Nanobody design against an XRE family transcriptional regulator

The target is an XRE family transcriptional regulator from Actinomycetes.

Target sequence: MADASPEYLSIYGTLFLAGAVAAARDEDRAAVRAYLEEADESARRLGGDANHLWTAFGPTNVAIHRVTTAMDLGDVQVAIDLGPQLDTSALPTERRVRHAMETARALSAWNRTDEALSTLLDAERIAPEQVRHHALSRRFVQTWMRRGRRKPSFELAGLAQRVHVTASPL

Starting nanobody, numbered sequentially along the chain: EVQLVESGGGLVQPGGSLRLSCAASDYSSNFDIMGWYRQAPGKGREFVAAITRDGKPVYADSVKGRFTISRDNSKNTVYLQMNSLRAEDTAVYYCAAIDTSGGFSDYWGQGTQVTVSS

Computed backbone of the complex, before any changes:
């Protein structure tokens, strides 16, 4: 009988998460579900979030990938239902910010601009350089500036300055 | 841009052997996990084997004892030695690589055909 060590569970689960992302790119919804379930089972057996062999694998990372694959499949409503509720505080900074960026993208696509801005500002506090130099951040700000009727909010204007987007009159 | 290129596929009779290779190009960092998936016609991708940077392998139950995975970190290359091949091993074999050092980044090859026929 093969023992499922924490290292094996972490590698196995990580490989199925990678498979799920690939399946989402292929628009193979059945494979996405199957691979996420395999990863979820591995995370349940692991018993919690960990960082064996630098994978940062566990239940939280599986949930992040449910959001990612939902966005890749165009299921924006699923992403906004799941993304904002995840507590990613135990994960490495880069993963927390990546998840926050995906969540902001989903909220923005659903026209929930104030929540998307708040999410991006929280990510900027965690990793200023990662957010400020990301091309997606500039696109968010440009989009949100166009949606406004008048002068941008104090917070949006400040972010626009930090990502080097010029405020436009309405 | 990272590209993974598989090679070594082909036609072989049952009981035969093949050795697959997958090399990463245009990439300067080591991958933490490299591995193989396969996809038979009409089926989803199935995990085959993976190996960590420090050489720890993981195998699917269907290939244990017949397949051996190895890697050469200096070449960013992973190998799959496939022995005692069976008709059910017929599939397109895909290479995968995962970089977890600053986050999660996954890369996939275009696949190489393995056909086992009597």

All structures, and the effects of all replacements, are computed predictions rather than measurements.

1. Gly102Pro replaces a CDR3 glycine of the binder that only grazes the target's Glu94. The variant is predicted to impair binding, so the starting design remains the baseline. No reliable pose emerges to explain this, though proline may restrict a loop that needs some backbone freedom.

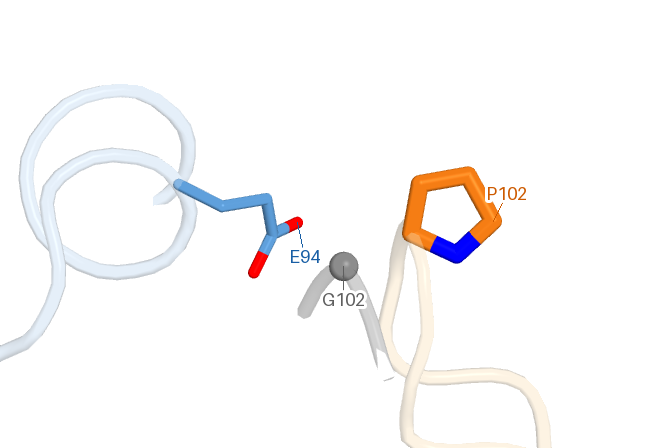
Gly102Pro near target Glu94, with the old side chain in gray, the new one in orange and target residues in blue. The close-ups each come from a single predicted structure, whose polar contacts are dashed; the description keeps to bonds found in a majority of the models.

2. Pro57Ile changes a CDR2 residue in marginal contact with target Tyr8. Predicted binding is essentially unchanged, and the baseline keeps proline. The isoleucine cannot be placed with confidence, so whether it reaches the tyrosine is unknown.

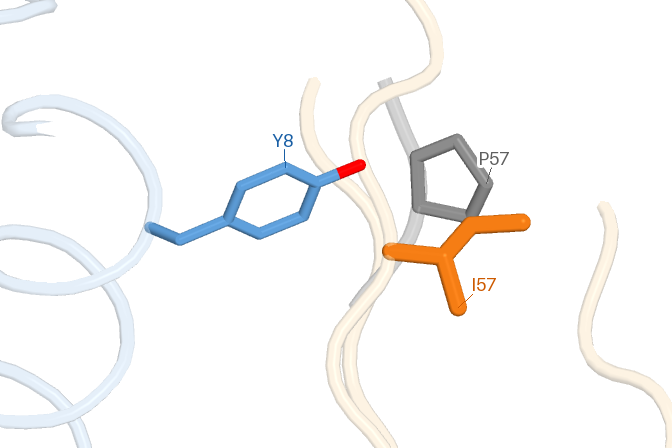
Pro57Ile beside target Tyr8.

3. Gly102His puts an imidazole ring where the glycine skirts target Glu94. The modelled interface neither improves nor deteriorates appreciably, and the baseline stands. Although the pose is uncertain, the result suggests that proline's cost here comes from something other than added bulk.

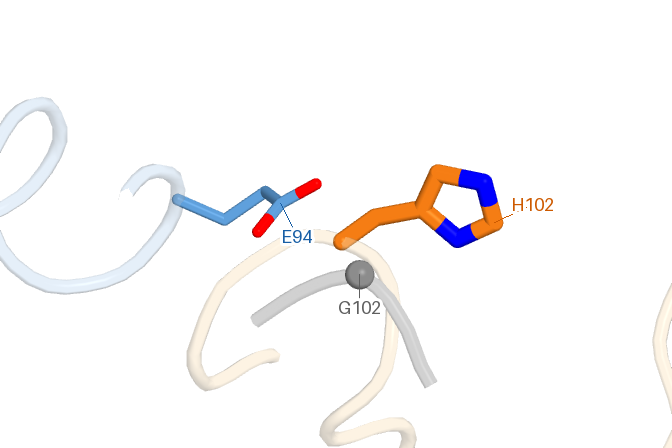
Gly102His beside target Glu94.

4. Ala50Thr in CDR2 is paired with Asp106Gly in CDR3. The alanine rests against target Leu15, while the aspartate lightly brushes target Ala18 and Val21. Together the replacements are predicted to impair binding, and neither is kept. Threonine might crowd the leucine, or glycine might loosen the loop, but there is no dependable pose and their effects cannot be separated.

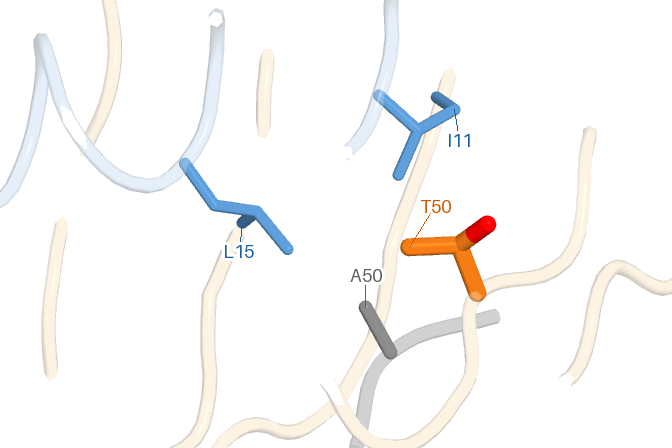
Ala50Thr with target Ile11 and Leu15.

5. Val58Pro and Phe104Tyr alter CDR2 and CDR3 together. The valine lies against target Tyr8 and Tyr12. The phenylalanine contacts target Thr14, Ala18, His65 and Arg95, and its backbone hydrogen-bonds to Arg98. The modelled interface deteriorates, and the pair is dropped. Neither new residue is reliably placed. Proline removes a backbone hydrogen-bond donor and could distort its strand, but this variant does not isolate it.

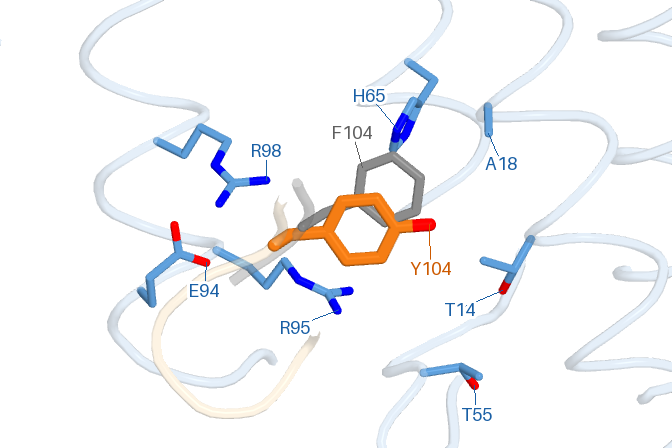
Phe104Tyr among target Thr14, Ala18, His65, Arg95 and Arg98.

6. Gly102Ser and Asp106Glu change CDR3 residues with only glancing contacts, the first to target Glu94 and the second to target Ala18 and Val21. Predicted binding stays about level, so the baseline is retained. Serine just reaches target Glu94 and Arg98, while the longer glutamate settles against Ala18 and Val21. That closer fit brings no evident gain in this pairing.

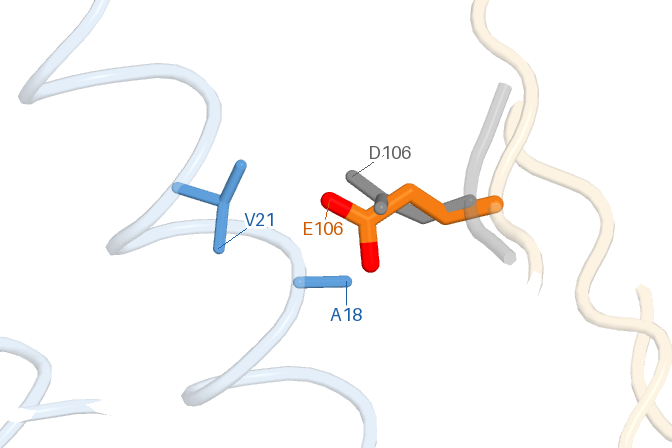
Asp106Glu with target Ala18 and Val21.

7. Gly103Gln adds a long, neutral polar side chain where CDR3 skims target Glu94, Arg95 and Arg98. There is little change in predicted binding, and glycine stays. The glutamine has no well-defined placement, so nothing shows it engaging these charged neighbours.

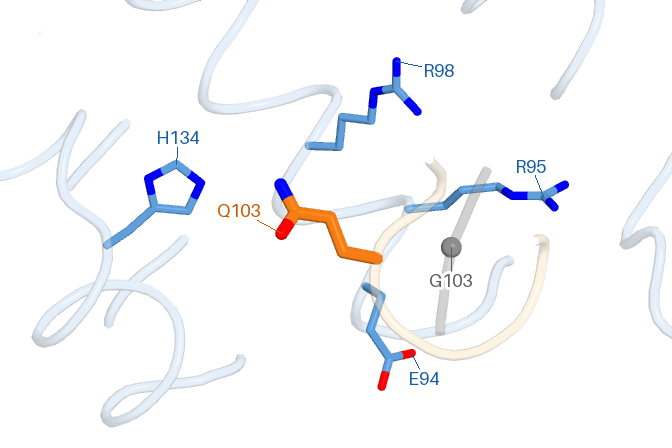
Gly103Gln near target Glu94, Arg95, Arg98 and His134.

8. Ala50Ser adds a hydroxyl to the residue facing target Leu15, and Gly102Tyr puts a large ring on the glycine that grazes target Glu94. The combination is predicted to impair binding and is set aside. Its geometry is uncertain. Both variants with a hydroxyl at binder position 50 lose ground, which hints that the leucine prefers a nonpolar partner, but each carries a second replacement.

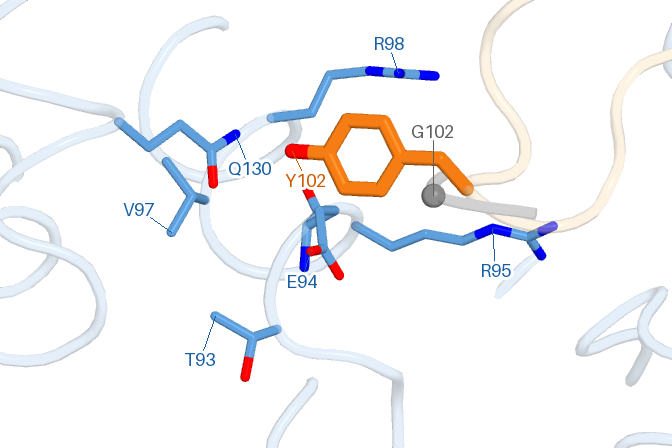
Gly102Tyr, laid onto the earlier design's pose, near target Glu94, Arg95, Val97 and Arg98.

9. Phe104Val shrinks the CDR3 side chain lodged among target Thr14, Ala18, His65 and Arg95, at the residue whose backbone bonds to Arg98. Binding is predicted to remain much the same, and the baseline keeps phenylalanine. The ring therefore seems dispensable at this stage, though without a trustworthy pose it is unclear how valine compensates.

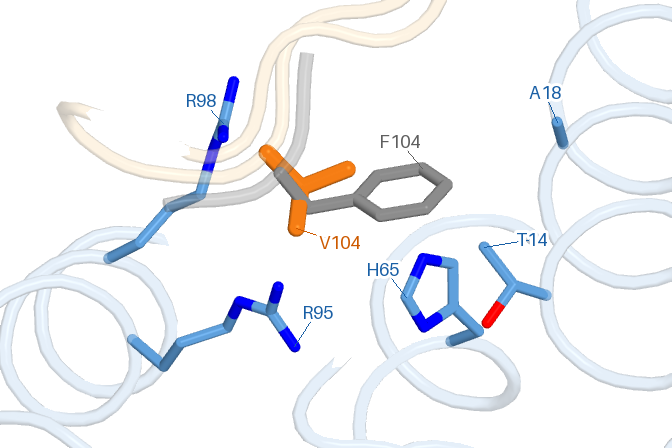
Phe104Val with target Thr14, Ala18, His65, Arg95 and Arg98.

10. Gly102Asn and Phe104Tyr add polar groups to the glycine bordering target Glu94 and to the ring contacting target Thr14, Ala18, His65 and Arg95. The modelled interface holds about steady, and neither is adopted. Asparagine still only brushes Glu94. Tyrosine keeps Thr14, His65 and Arg95, but lacks the Ala18 contact and the backbone bond to target Arg98. Its apparent tolerance here makes Val58Pro the likelier liability in variant 5.

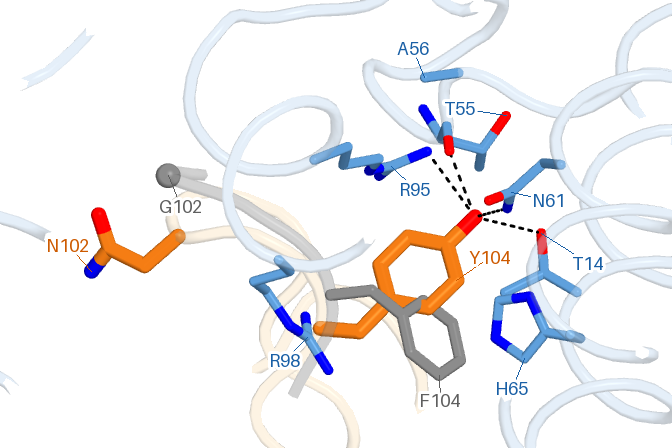
Phe104Tyr and Gly102Asn with target residues including Thr14, His65, Arg95 and Arg98.

11. Lys56Leu exchanges a charged CDR2 residue, in faint contact with target Glu7, for a hydrophobic one. The modelled interface improves greatly, and this variant becomes the baseline. Leucine itself only grazes target Glu7 and Tyr8, while binder Val58 gains a contact with target Leu15. These small shifts do not fully explain so large a gain. Possibly a shorter, uncharged side chain lets CDR2 sit better on the hydrophobic face of the target helix.

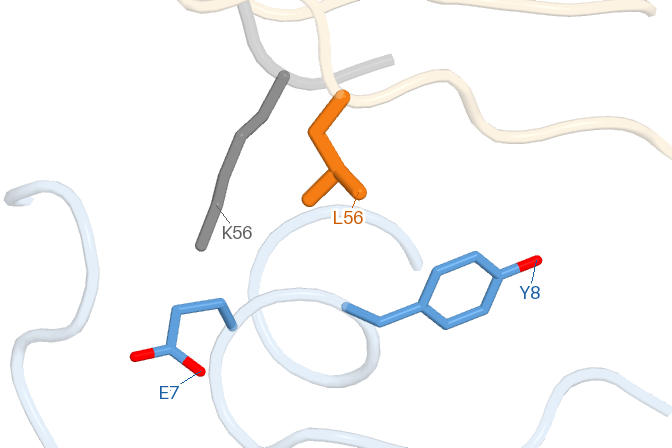
Lys56Leu beside target Glu7 and Tyr8.

12. Phe104Trp and Asp106Glu enlarge two CDR3 side chains. In the new baseline, the phenylalanine contacts target Thr14, Ala18 and Arg95 and bonds through its backbone to Arg98, while the aspartate forms a salt bridge with target Arg25. The pair is predicted to improve binding, and both are carried forward. Tryptophan lies against target Thr14, Leu17, Ala18 and His65 and preserves the backbone bond. Glutamate rests on target Ala18 and Val21 in place of the salt bridge. Binder Ile98 also meets Ala18 and the binder's Gly103 backbone bonds to Arg98, although binder Thr100 loses contacts with target Leu53 and Trp54. The larger ring plausibly fills the space between helices better. Variant 6, where Asp106Glu brings no clear gain, points the same way, but neither replacement is tested alone.

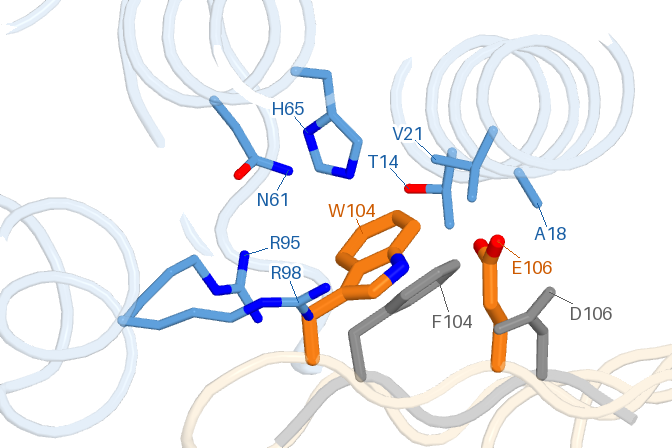
Phe104Trp and Asp106Glu with target residues including Thr14, Ala18, Val21, His65 and Arg98.

13. Thr52Tyr puts an aromatic ring at a CDR2 position that leans on target Ile11. It is predicted to impair binding, so threonine stays. Tyrosine keeps the Ile11 contact, reaches target Leu53 and hydrogen-bonds to its backbone, while binder Leu56 closes on target Glu7. The added contacts do not explain the loss, though the ring may be too bulky to fit comfortably.

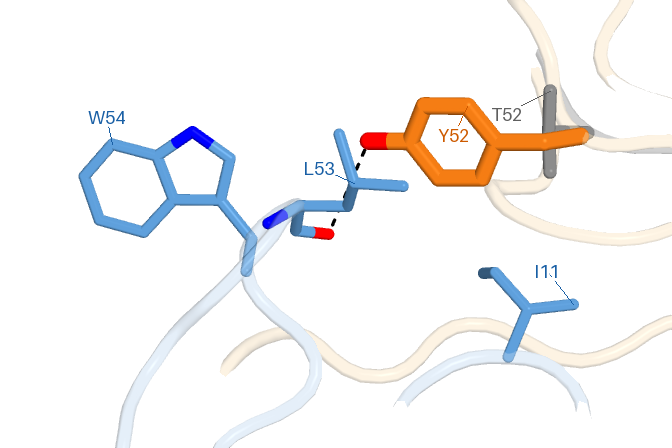
Thr52Tyr with target Ile11, Leu53 and Trp54.

14. Asp32Asn neutralizes a CDR1 residue that has no consistent contact with the target. The modelled interface improves, and the replacement joins the baseline. Asparagine hydrogen-bonds to the backbone of target Leu53, and the backbone bond of binder Gly103 moves from target Arg98 to Arg95. A likely reason for the gain is that an amide can donate a hydrogen bond to a loop carbonyl, which a charged aspartate cannot.

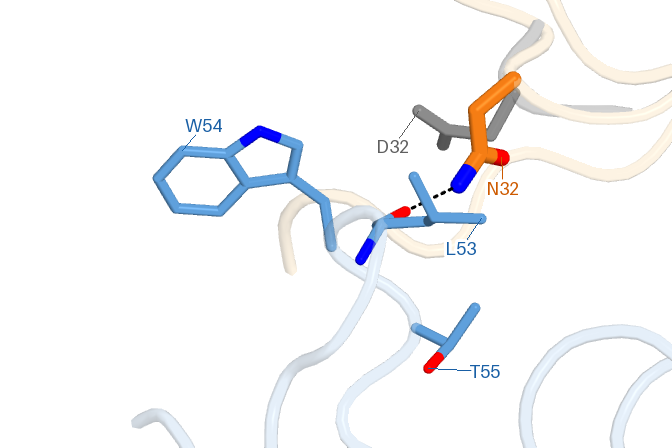
Asp32Asn beside target Leu53, Trp54 and Thr55.

15. Ser105Pro changes a CDR3 residue that makes no lasting target contact. The modelled interface deteriorates sharply, and serine is retained. Proline also stays clear of the target, but the contacts around it shift. Binder Trp104 picks up target Thr55 and Asn61, and binder Leu56 meets target Glu7. Meanwhile binder Arg45, Ile98 and Gly103 lose their respective contacts with target Ala22, Ala18 and Arg95. Proline's constrained backbone probably reshapes CDR3 and disturbs how the binder sits.

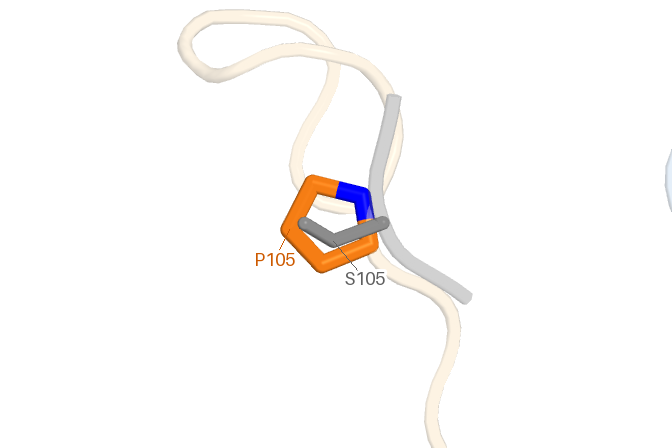
Ser105Pro, with no target residue close enough to be drawn.

16. Trp104Asp substitutes a short acid for the ring that contacts target Thr14, Leu17, Ala18, His65 and Arg98. This replacement is predicted to impair binding and is not kept. Aspartate forms a salt bridge with target Arg95 and retains the backbone bond to Arg98, but the ring's packing disappears. Binder Gly103 also loses its bond to Arg95, and binder Trp108 its contact with Ala18. Charge pairing apparently cannot make up for the lost nonpolar burial.

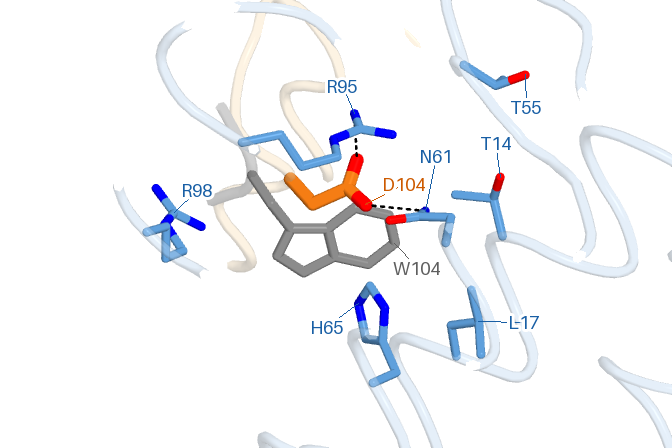
Trp104Asp among target Thr14, Leu17, His65, Arg95 and Arg98.

17. Leu56Glu places a negative charge on a CDR2 residue that now just brushes target Leu53. The modelled interface deteriorates, so leucine remains. Glutamate finds no stable partner. Binder Ile33 loses target Leu15, and the backbone bonds from binder Phe47 and Gly103 to target Tyr35 and Arg95 disappear. Since leucine outperforms both lysine and glutamate, this position seems to prefer a nonpolar residue to either charge.

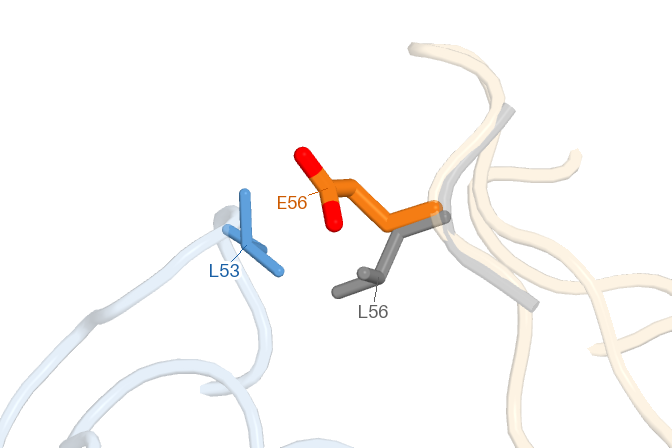
Leu56Glu near target Leu53.

18. Gly103Asp adds an acidic side chain to the CDR3 glycine whose backbone hydrogen-bonds to target Arg95. The change is predicted to impair binding, and the baseline stands. Aspartate presses against target Glu94 and Arg98, and its backbone bonds to Arg98 instead. Repulsion from Glu94 is a plausible cost. Size alone is a weaker explanation, since glutamine is tolerated here in the starting design.

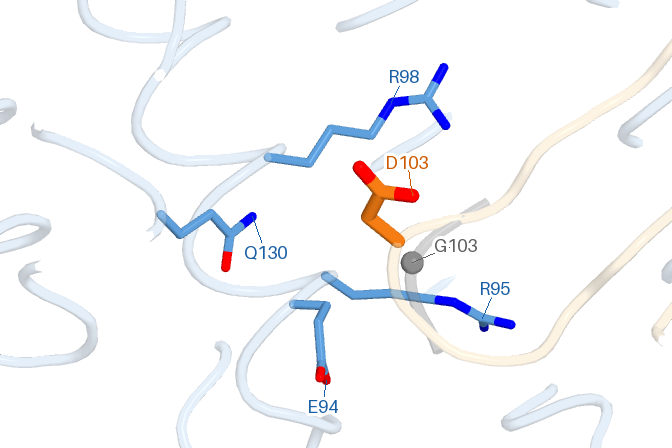
Gly103Asp with target Glu94, Arg95, Arg98 and Gln130.

The best design is variant 14, which carries Asp32Asn, Lys56Leu, Phe104Trp and Asp106Glu. Its interface is modelled with confidence, and its predicted binding is far better than that of the starting design.

Final sequence: EVQLVESGGGLVQPGGSLRLSCAASDYSSNFNIMGWYRQAPGKGREFVAAITRDGLPVYADSVKGRFTISRDNSKNTVYLQMNSLRAEDTAVYYCAAIDTSGGWSEYWGQGTQVTVSS

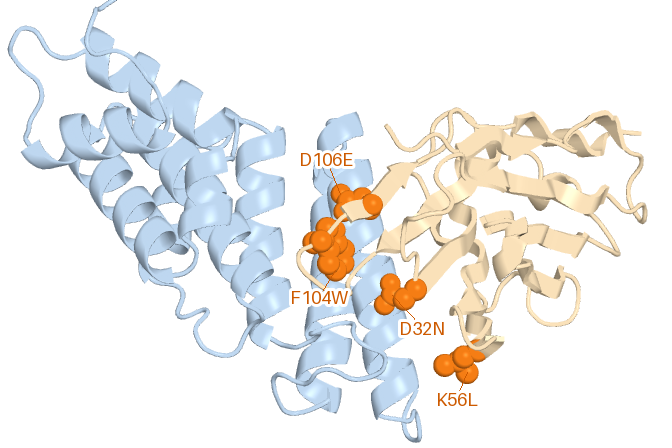
The whole final complex, with the target in pale blue, the binder in pale orange and side chains that differ from the start as orange spheres.

The predictions favor a binder that covers the target helix running from Tyr8 to Ala22 with largely nonpolar side chains. Binder Ile33, Ala50, Thr52, Val58 and Ile98 do this along with framework Phe47 and Trp108. Polar contacts frame that surface: binder Tyr37 bonds to the backbone of target Leu15, binder Arg45 pairs with target Asp26, and binder Thr100 bonds to the backbone of target Trp54. Most of these positions are never varied, so their importance rests on modelled contacts alone.

Among the varied binder positions, the clearest preferences are a nonpolar leucine at 56, despite its scant direct contact, and a neutral hydrogen-bond donor at 32 for the backbone of target Leu53. A large aromatic at 104 and glutamate at 106 are favored as a pair. In the final model the ring sits among target Thr14, Leu17, Ala18, His65 and Arg98, while the glutamate rests on target Val21 and forms a salt bridge with Arg25.

The predictions disfavor proline at binder position 102 and especially 105, either charge at 56, aspartate at 103 or 104, and tyrosine at 52. Proline at 58, glycine at 106 and a hydroxyl at 50 are suspect, though only from paired replacements. An extra hydrogen bond or salt bridge does not by itself improve predicted binding, and the changes most worth pursuing appear to be those that preserve the nonpolar packing and the shape of CDR3.